Target, the HTH-type transcriptional regulator MurR from Lysinibacillus (possibly a single domain of it): MNLLDRMRDQFHSFTEKEQVIASYIIQRTSIQNENITVLAKELNTSPATITRFCKKVGCKSFIEMKMELERGAAIHKSLNNQRT

Starting antibody Fv, with heavy (HC) and light (LC) chains each numbered sequentially: VH: EVQLQQSGPELVQPGASVKISCKTSGYTFTYLIIHWVKQSHGKSLEWIGGIDPGSGKASYKQSFKDKATLTVDKSSSTAYMELNSLTSEDSAVYYCATSNHEYWGQGTLVTVSA VL: DILLTQSPAILSVSPGERVSFSCRASQSVHFFLHWFQQRINGSPRLLIEYATRSASGIPSRFSGSGSGTDFTLTINSVESEDIADYYCQQLLNKPYTFGSGTKLEIK

Structure prediction before any mutation:
């Protein structure tokens, strides 16, 4: 089950702050250019809160969460690129 | 490209069972949930249930828990829905769809003769 | 179960007109509201995901707005190929319910 499906399945059990974090991630195309400090400022929260959220949805870290999101976004792209 | 190819139409007697297949291609089978949707003639769409192909765990709308059984075969990247104890109320087009309902099968018409 | 109420049941408009479809949820679905087009004899086609985000390959004349309980799909200039039924669906709480649909007719 991919990361976006895991967030959706857990969304009703998230706290209000966790729902803000999840909403931001789900509604954006990519967060690859954002570091955890910038994201925390944008969402009016802390890097520690974002790290706890990552672990709650099954990622070891914010970096791993970005990698999982990129893998999902690249499924169609990677199939095309792999044929060349 | 992502494709979901469903098995062909079924004409069956009341009380029988049918098993509809949904063969997927163009992505890693275990990455997306497979959902099943019913559409009776001239009616809206009704979510039946969904299955996580990685775990094989299924969830159902309560009214379908005793009607439908969702399974997967990872080796063939195919999802299945079995409908049991068919009645005329089960006559419909049945669709499979991926997680966010972005990709849909072509539909399988099930007709239960009176 | 979350009830999605679509209104009106039928929209009848002329080519080039702007049209809006309403979907109201019986409780908040936040942004987990998606819009589908279904042409006669066709499978549903995803138009808008997460209330406002256009699906891949969808013409720019389609847009979505709203959050929480009140959602709108808009076609800013209707074309003859847009004759179809339009459905909303929430994907937040199981069972993932659909609205009853709005039929778009072209005069």
């Amino acid at each position: 089950m991919n990361l976006l499906d895991r967030m959706r399945d857990q969304f009703h059990s998230f706290t209000e702050k966790e729902q803000v974090i999840a909403s931001y991630i789900i509604q954006r195309t990519s967060i690859q250019n954002e570091n955890i400090t910038v994201l925390a400022k944008e969402l009016n929260t802390s890097p520690a809160t974002i790290t706890r959220f990552c672990k709650k949805v099954g990622c070891k870290s914010f970096i791993e969460m970005k990698m999982e999101l990129e893998r999902g976004a690249a499924i169609h792209k990677s199939l095309n690129n792999q044929r060349t | 490209e992502v494709q979901l190819q469903q098995s062909g139409p079924e004409l069956v007697q009341p009380g029988a069972s049918v098993k509809i297949s949904c063969k997927t291609s163009g992505y890693t089978f275990t990455y997306l949930i497979i959902h099943w949707v019913k559409q009776s003639h001239g009616k809206s769409l009704e979510w039946i249930g969904g299955i996580d192909p990685g775990s094989g765990k299924a969830s159902y709308k309560q009214s379908f828990k005793d009607k439908a059984t969702l399974t997967v075969d990872k080796s063939s990247s195919t999802a299945y829905m079995e409908l049991n104890s068919l009645t005329s109320e089960d006559s419909a087009v049945y669709y499979c769809a991926t997680s966010n309902h972005e990709y849909w099968g072509q539909g399988t018409l099930v007709t239960v003769s009176a | 179960d979350i009830l999605l109420t679509q209104s009106p049941a039928i929209l009848s408009v002329s080519p080039g007109e702007r049209v809006s479809f309403s979907c109201r949820a019986s409780q908040s679905v936040h942004f987990f509201l998606h819009w589908f087009q279904q042409r006669i004899n066709g499978s549903p086609r995803l138009l808008i995901e997460y209330a406002t985000r256009s699906a891949s390959g969808i013409p720019s004349r389609f847009s979505g707005s709203g959050s929480g309980t009140d959602f709108t799909l808009t076609i800013n200039s209707v074309e003859s190929e847009d004759i179809a039924d339009y459905y909303c669906q929430q994907l937040l709480n199981k069972p993932y319910t659909f609205g009853s649909g709005t039929k778009l007719e072209i005069k």

All structures and binding effects here are computed, and none has been tested by experiment.

## Step 1: HC E102A

HC Glu102, in CDR-H3, has no steady contact with the target. With alanine in its place, predicted affinity holds about level, and the starting design remains the working design. Ala102 grazes target His76, which also gains a hydrogen bond from HC Asn100. The glutamate appears to contribute little here.

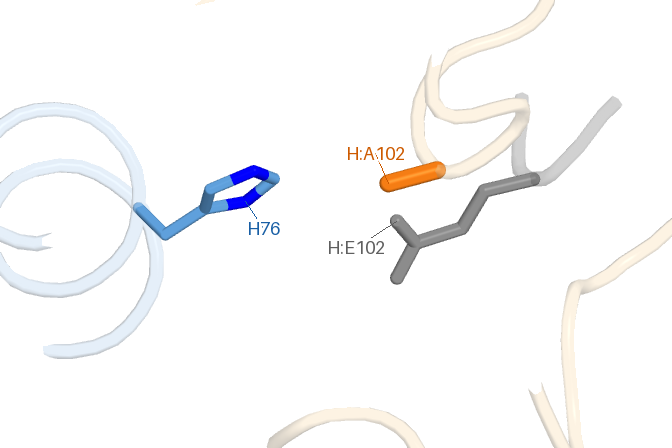
HC E102A beside target His76, with the old side chain in gray, the new one in orange and the target in blue. Only one of the repeated predictions is pictured each time, with dashes for its possible hydrogen bonds; some don't hold up in repeat predictions, and the text doesn't count them.

## Step 2: HC G26T

HC Gly26, in CDR-H1, only brushes target Leu79. The threonine variant ranks about the same and is not kept. Thr26 makes no lasting contact. Elsewhere, HC Gln3 meets target Gln82, HC Thr28 meets Ile75, and HC Thr30 forms a backbone hydrogen bond with Met1, all without apparent benefit.

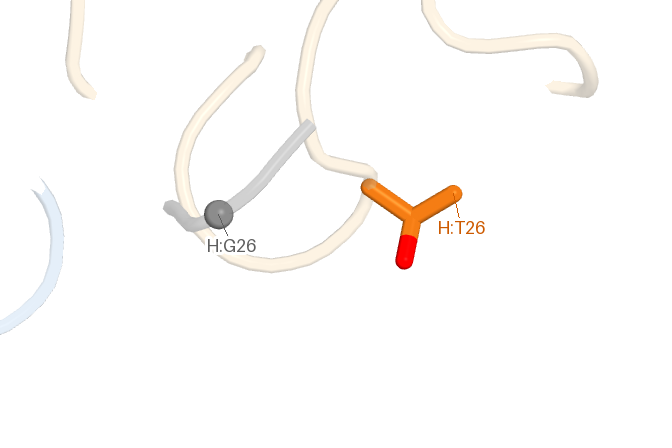
HC G26T, with the old binder laid onto the new pose and no target residue near enough to draw.

## Step 3: LC L91F

LC Leu91, in CDR-L3, makes only glancing contact with target Arg8. Phenylalanine brings a predicted gain and enters the working design. Phe91 packs against Arg8, while neighboring LC Leu92 and Asn93 engage target His12 through packing and a hydrogen bond, respectively. An aromatic ring offers arginine a broad, flat surface, which may explain the improvement.

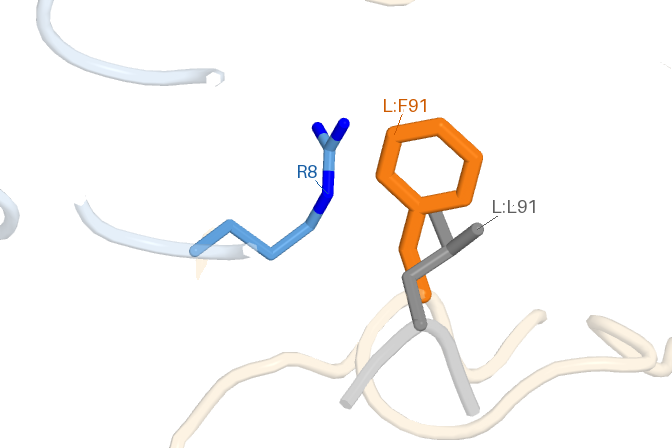
LC L91F next to target Arg8.

## Step 4: LC H30Y

LC His30, in CDR-L1, rests against target Phe11. Tyrosine leaves predicted affinity essentially unchanged, so histidine stays. Tyr30 lies against the same phenylalanine, suggesting that either ring serves. New contacts from HC Glu1, Glu102 and Tyr103 to target Gln82, His76 and Leu79, respectively, bring no net advantage.

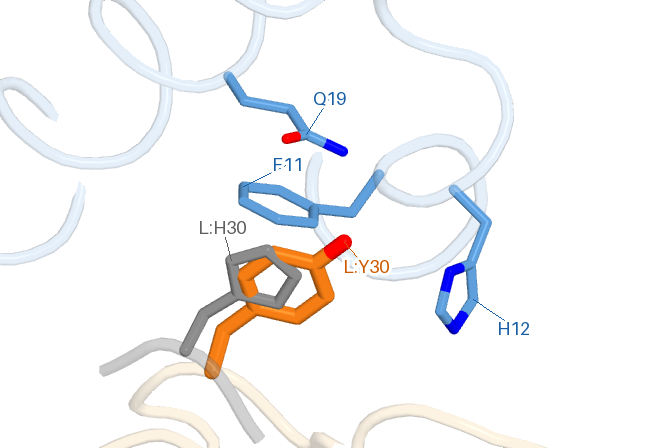
LC H30Y with target Phe11, His12 and Gln19.

## Step 5: LC F31W

LC Phe31, in CDR-L1, sits against target Phe11, Ser23, Ile26 and Gln27. Predicted affinity falls with tryptophan, and the change is dropped. Trp31 keeps the other partners but loses Ile26, and added contacts around target His76, Leu79 and Asn80 do not compensate. The larger indole probably fits this patch less well.

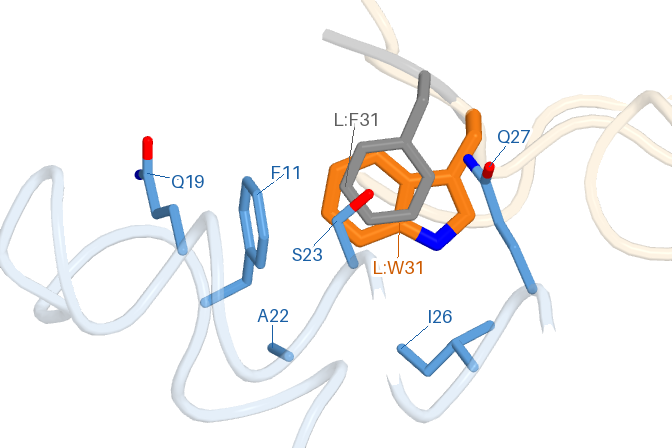
LC F31W among target residues including Phe11, Ser23, Ile26 and Gln27.

## Step 6: LC R53T

LC Arg53, in CDR-L2, hydrogen bonds to the backbone of target Ile26 and Arg28. The threonine variant ranks worse, so arginine remains. Thr53 scarcely reaches target Gln27, and the pose shifts, with HC Glu102 now bonding to target His76. The short side chain seems to give up arginine's hydrogen bonds while offering little in return.

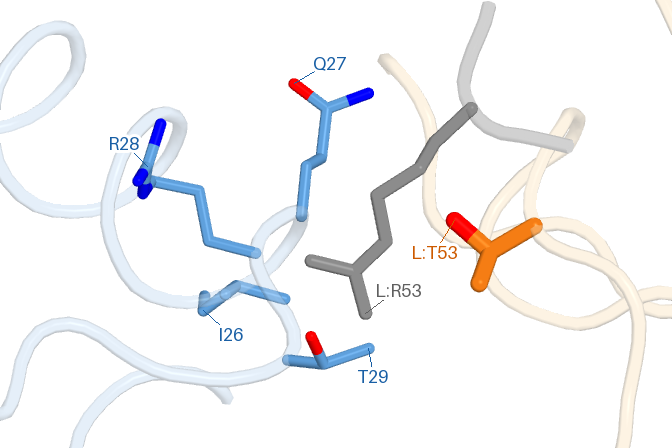
LC R53T near target Ile26, Gln27, Arg28 and Thr29.

## Step 7: LC R53L

The same LC Arg53, with its bonds to the backbone of target Ile26 and Arg28, now becomes leucine. Predicted affinity rises, and Leu53 joins Phe91 in the working design. Leucine packs against target Gln27, while HC Glu102 hydrogen bonds to target His76 and HC Tyr103 to the backbone of Ile75. Threonine and leucine both remove the charge and arginine's bonds, so the difference plausibly lies in leucine's longer nonpolar reach.

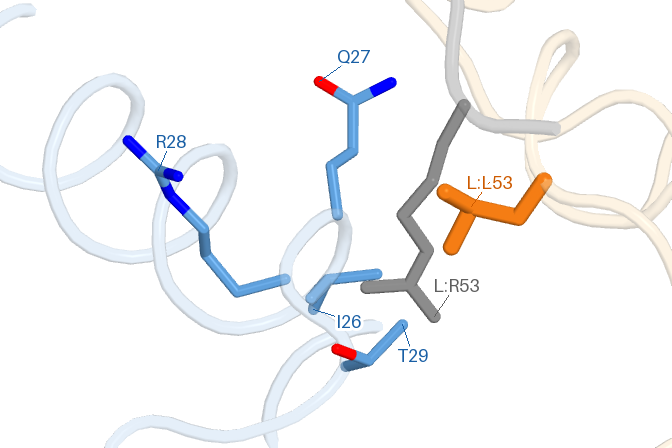
LC R53L alongside target Ile26, Gln27, Arg28 and Thr29.

## Step 8: HC Y103W + LC S54P + LC A55T

HC Tyr103, in CDR-H3, hydrogen bonds to the backbone of target Ile75, while LC Ser54 and Ala55, in CDR-L2, make no steady target contact. Together the changes give a predicted loss, and none is kept. Trp103 packs on target Ile75 and Leu79 without the hydrogen bond, and Pro54 and Thr55 still make no steady contact. The missing bond could matter, as could proline's constraint on the loop, but the effects cannot be separated.

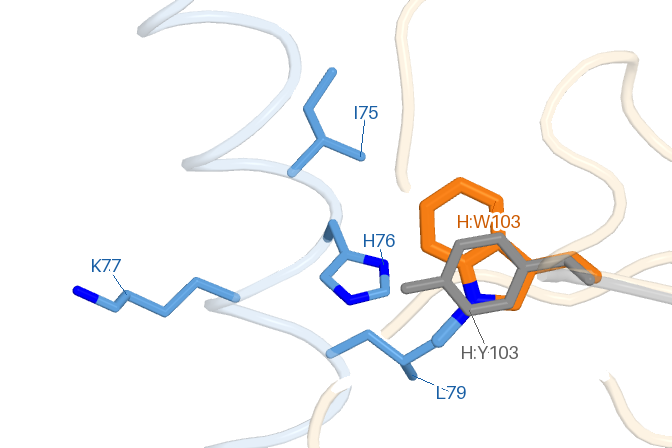
HC Y103W with target Ile75, His76, Lys77 and Leu79.

## Step 9: LC H30Y

LC His30, still against target Phe11, again becomes tyrosine, this time with Leu53 present. The variant ranks level with the working design and is set aside. Tyr30 retains the Phe11 contact, so the rings again look interchangeable.

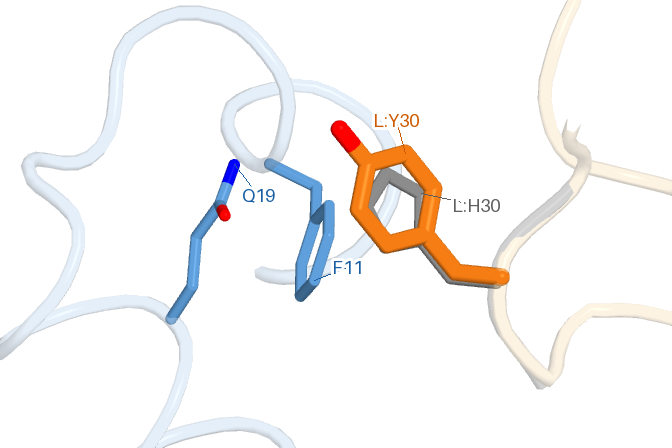
LC H30Y beside target Phe11 and Gln19.

## Step 10: HC I33T

HC Ile33, in CDR-H1, packs against target Met1 and Asp5. Predicted affinity hardly moves with threonine, and isoleucine is retained. Thr33 loses Met1 and only skims Asp5. Meanwhile HC Glu102 and Tyr103 reach target Leu79, and LC Ser56 hydrogen bonds to Asn80. Either the lost packing matters little or these contacts offset it.

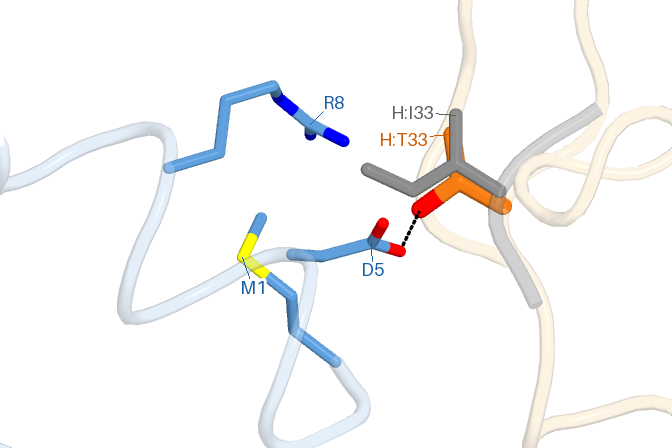
HC I33T near target Met1, Asp5 and Arg8.

## Step 11: HC N100G

HC Asn100, in CDR-H3, lightly touches target Ile75 and His76. Glycine produces a predicted loss and is not carried forward. Gly100 has no steady contact, HC Glu102 stops packing on target His76, and HC Tyr103 loses its bond to the Ile75 backbone, despite new contacts at target Leu79 and Asn80. Asparagine may help shape a loop that flexible glycine loosens.

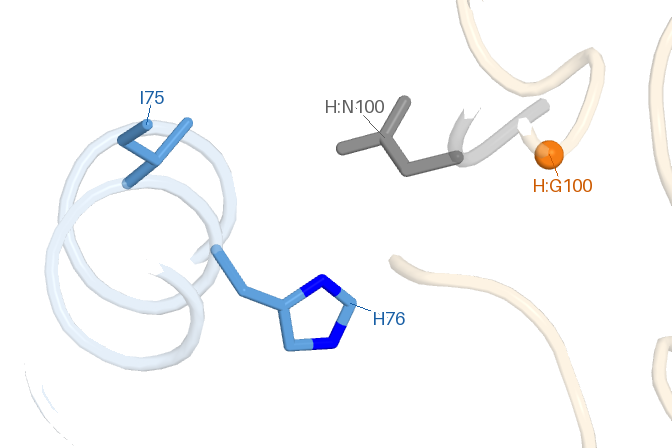
HC N100G beside target Ile75 and His76.

## Step 12: HC E102A + LC H30Y + LC F31L

In the working design, HC Glu102 packs against and hydrogen bonds to target His76. LC His30 touches target Phe11, and LC Phe31 touches Phe11, Ser23, Ile26 and Gln27. The combination ranks better, and all three changes are adopted.

Ala102 grazes target His76 and Leu79, while HC Tyr103 now packs on Leu79 and bonds to its backbone. Tyr30 covers target Phe11, and Leu31 gives up Phe11 but keeps Ser23, Ile26 and Gln27. E102A and H30Y were each neutral earlier, but F31L is never tried alone, so the gain can be assigned only to the set.

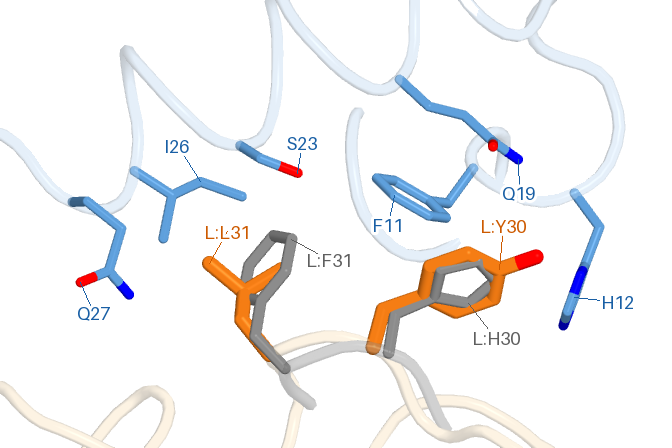
LC F31L + LC H30Y with target Phe11, His12, Gln19, Ser23, Ile26 and Gln27.

## Step 13: LC F91I

LC Phe91 lies against target Arg8. With isoleucine, predicted affinity falls, so phenylalanine stays. Ile91 still packs on Arg8 and adds a backbone hydrogen bond to it, and HC Asn100 bonds to target His76. However, LC Tyr96 loses its bond to Arg8, and HC Ile33 leaves target Asp5. Both leucine and isoleucine trail phenylalanine here, which suggests a preference for the ring.

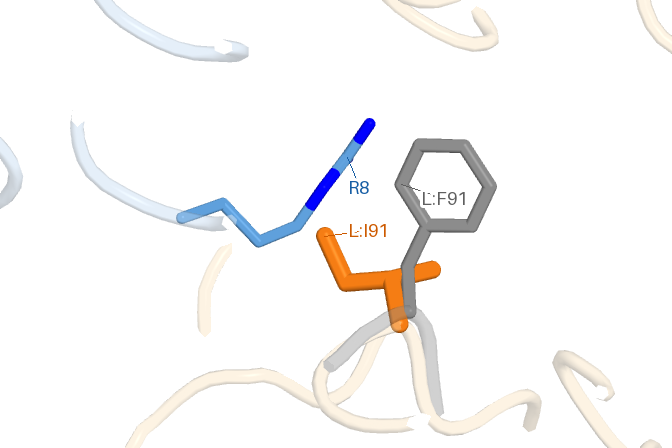
LC F91I against target Arg8.

## Step 14: LC L31T

LC Leu31 packs against target Ser23, Ile26 and Gln27. Threonine causes a large predicted loss and is rejected. The variant cannot be placed on the target with confidence, so its contacts are unknown. Taken with the tryptophan result, this suggests that the site needs a medium-sized hydrophobic side chain, with threonine too small or too polar.

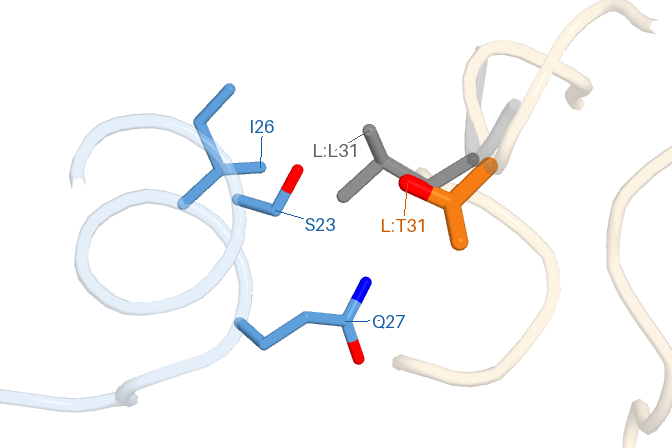
LC L31T, with the variant laid onto the earlier design's pose, near target Ser23, Ile26 and Gln27.

## Step 15: HC T28E + LC Y50L + LC L92D

HC Thr28, in CDR-H1, hydrogen bonds to target Arg71. LC Tyr50, in CDR-L2, packs on target Ile26 and bonds through its backbone to Gln27. LC Leu92, in CDR-L3, lies against target Phe11 and His12. The variant ranks far worse, leaving the working design as it was. No reliable pose emerges. Placing a charged aspartate against Phe11 or removing the ring beside Ile26 could each be costly, but no single change can be blamed.

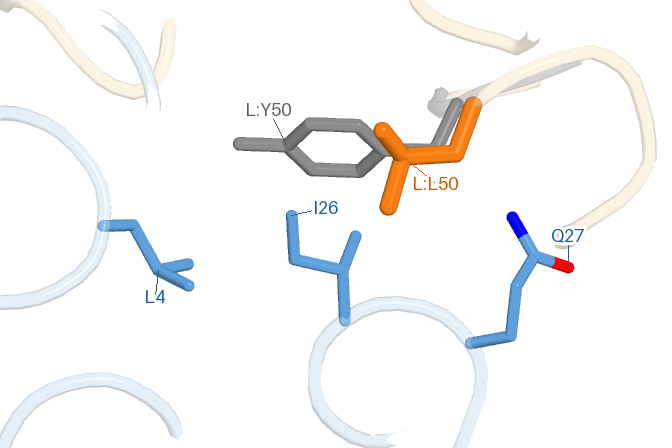
LC Y50L, with the variant laid onto the earlier design's pose, near target Leu4, Ile26 and Gln27.

## The resulting design

The best design overall comes from step 12 and carries HC E102A + LC H30Y + LC F31L + LC R53L + LC L91F. Its predicted affinity is far above that of the start, and its interface is modeled with confidence.

Final sequence: VH: EVQLQQSGPELVQPGASVKISCKTSGYTFTYLIIHWVKQSHGKSLEWIGGIDPGSGKASYKQSFKDKATLTVDKSSSTAYMELNSLTSEDSAVYYCATSNHAYWGQGTLVTVSA VL: DILLTQSPAILSVSPGERVSFSCRASQSVYLFLHWFQQRINGSPRLLIEYATLSASGIPSRFSGSGSGTDFTLTINSVESEDIADYYCQQFLNKPYTFGSGTKLEIK

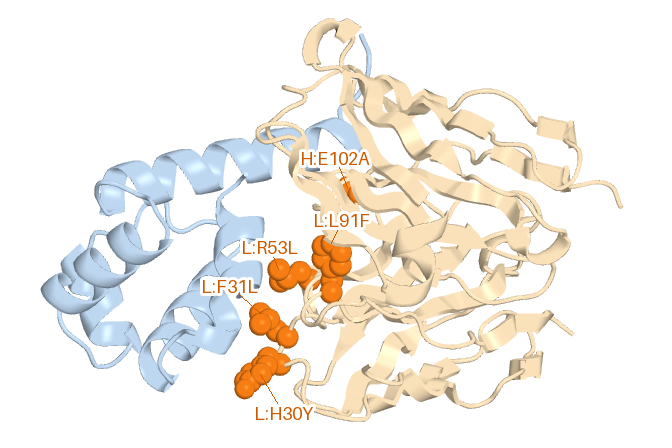
The final complex, with the target in pale blue, the binder in pale orange and side chains that differ from the start as orange spheres.

## What MurR wants from a binder

The predictions favor a light chain that covers target Arg8, Phe11, His12, Ile26 and Gln27 with well-sized, largely nonpolar side chains. The clearest preferences are phenylalanine at LC 91, against Arg8, and leucine at LC 53, against Gln27. LC 31 suits leucine or phenylalanine, and LC 30 accepts histidine or tyrosine. LC Phe32, Tyr50 and Leu92 complete this surface, and LC Asn93 and Tyr96 hydrogen bond to target His12 and Arg8, though none of these is varied alone.

On the heavy chain, the models place Tyr31 against target Asn2, Arg71, Gly72 and Ile75, with hydrogen bonds from Ser99 to target Asp5 and from Thr28 to Arg71. They favor keeping HC Asn100 beside target His76, and probably HC Tyr103 along Ile75 to Leu79. HC 26, 33 and 102 tolerate the changes tried.

The predictions argue against tryptophan or threonine at LC 31, threonine at LC 53, isoleucine at LC 91 and glycine at HC 100. The combinations in steps 8 and 15 are also disfavored, although the part each change plays is unresolved.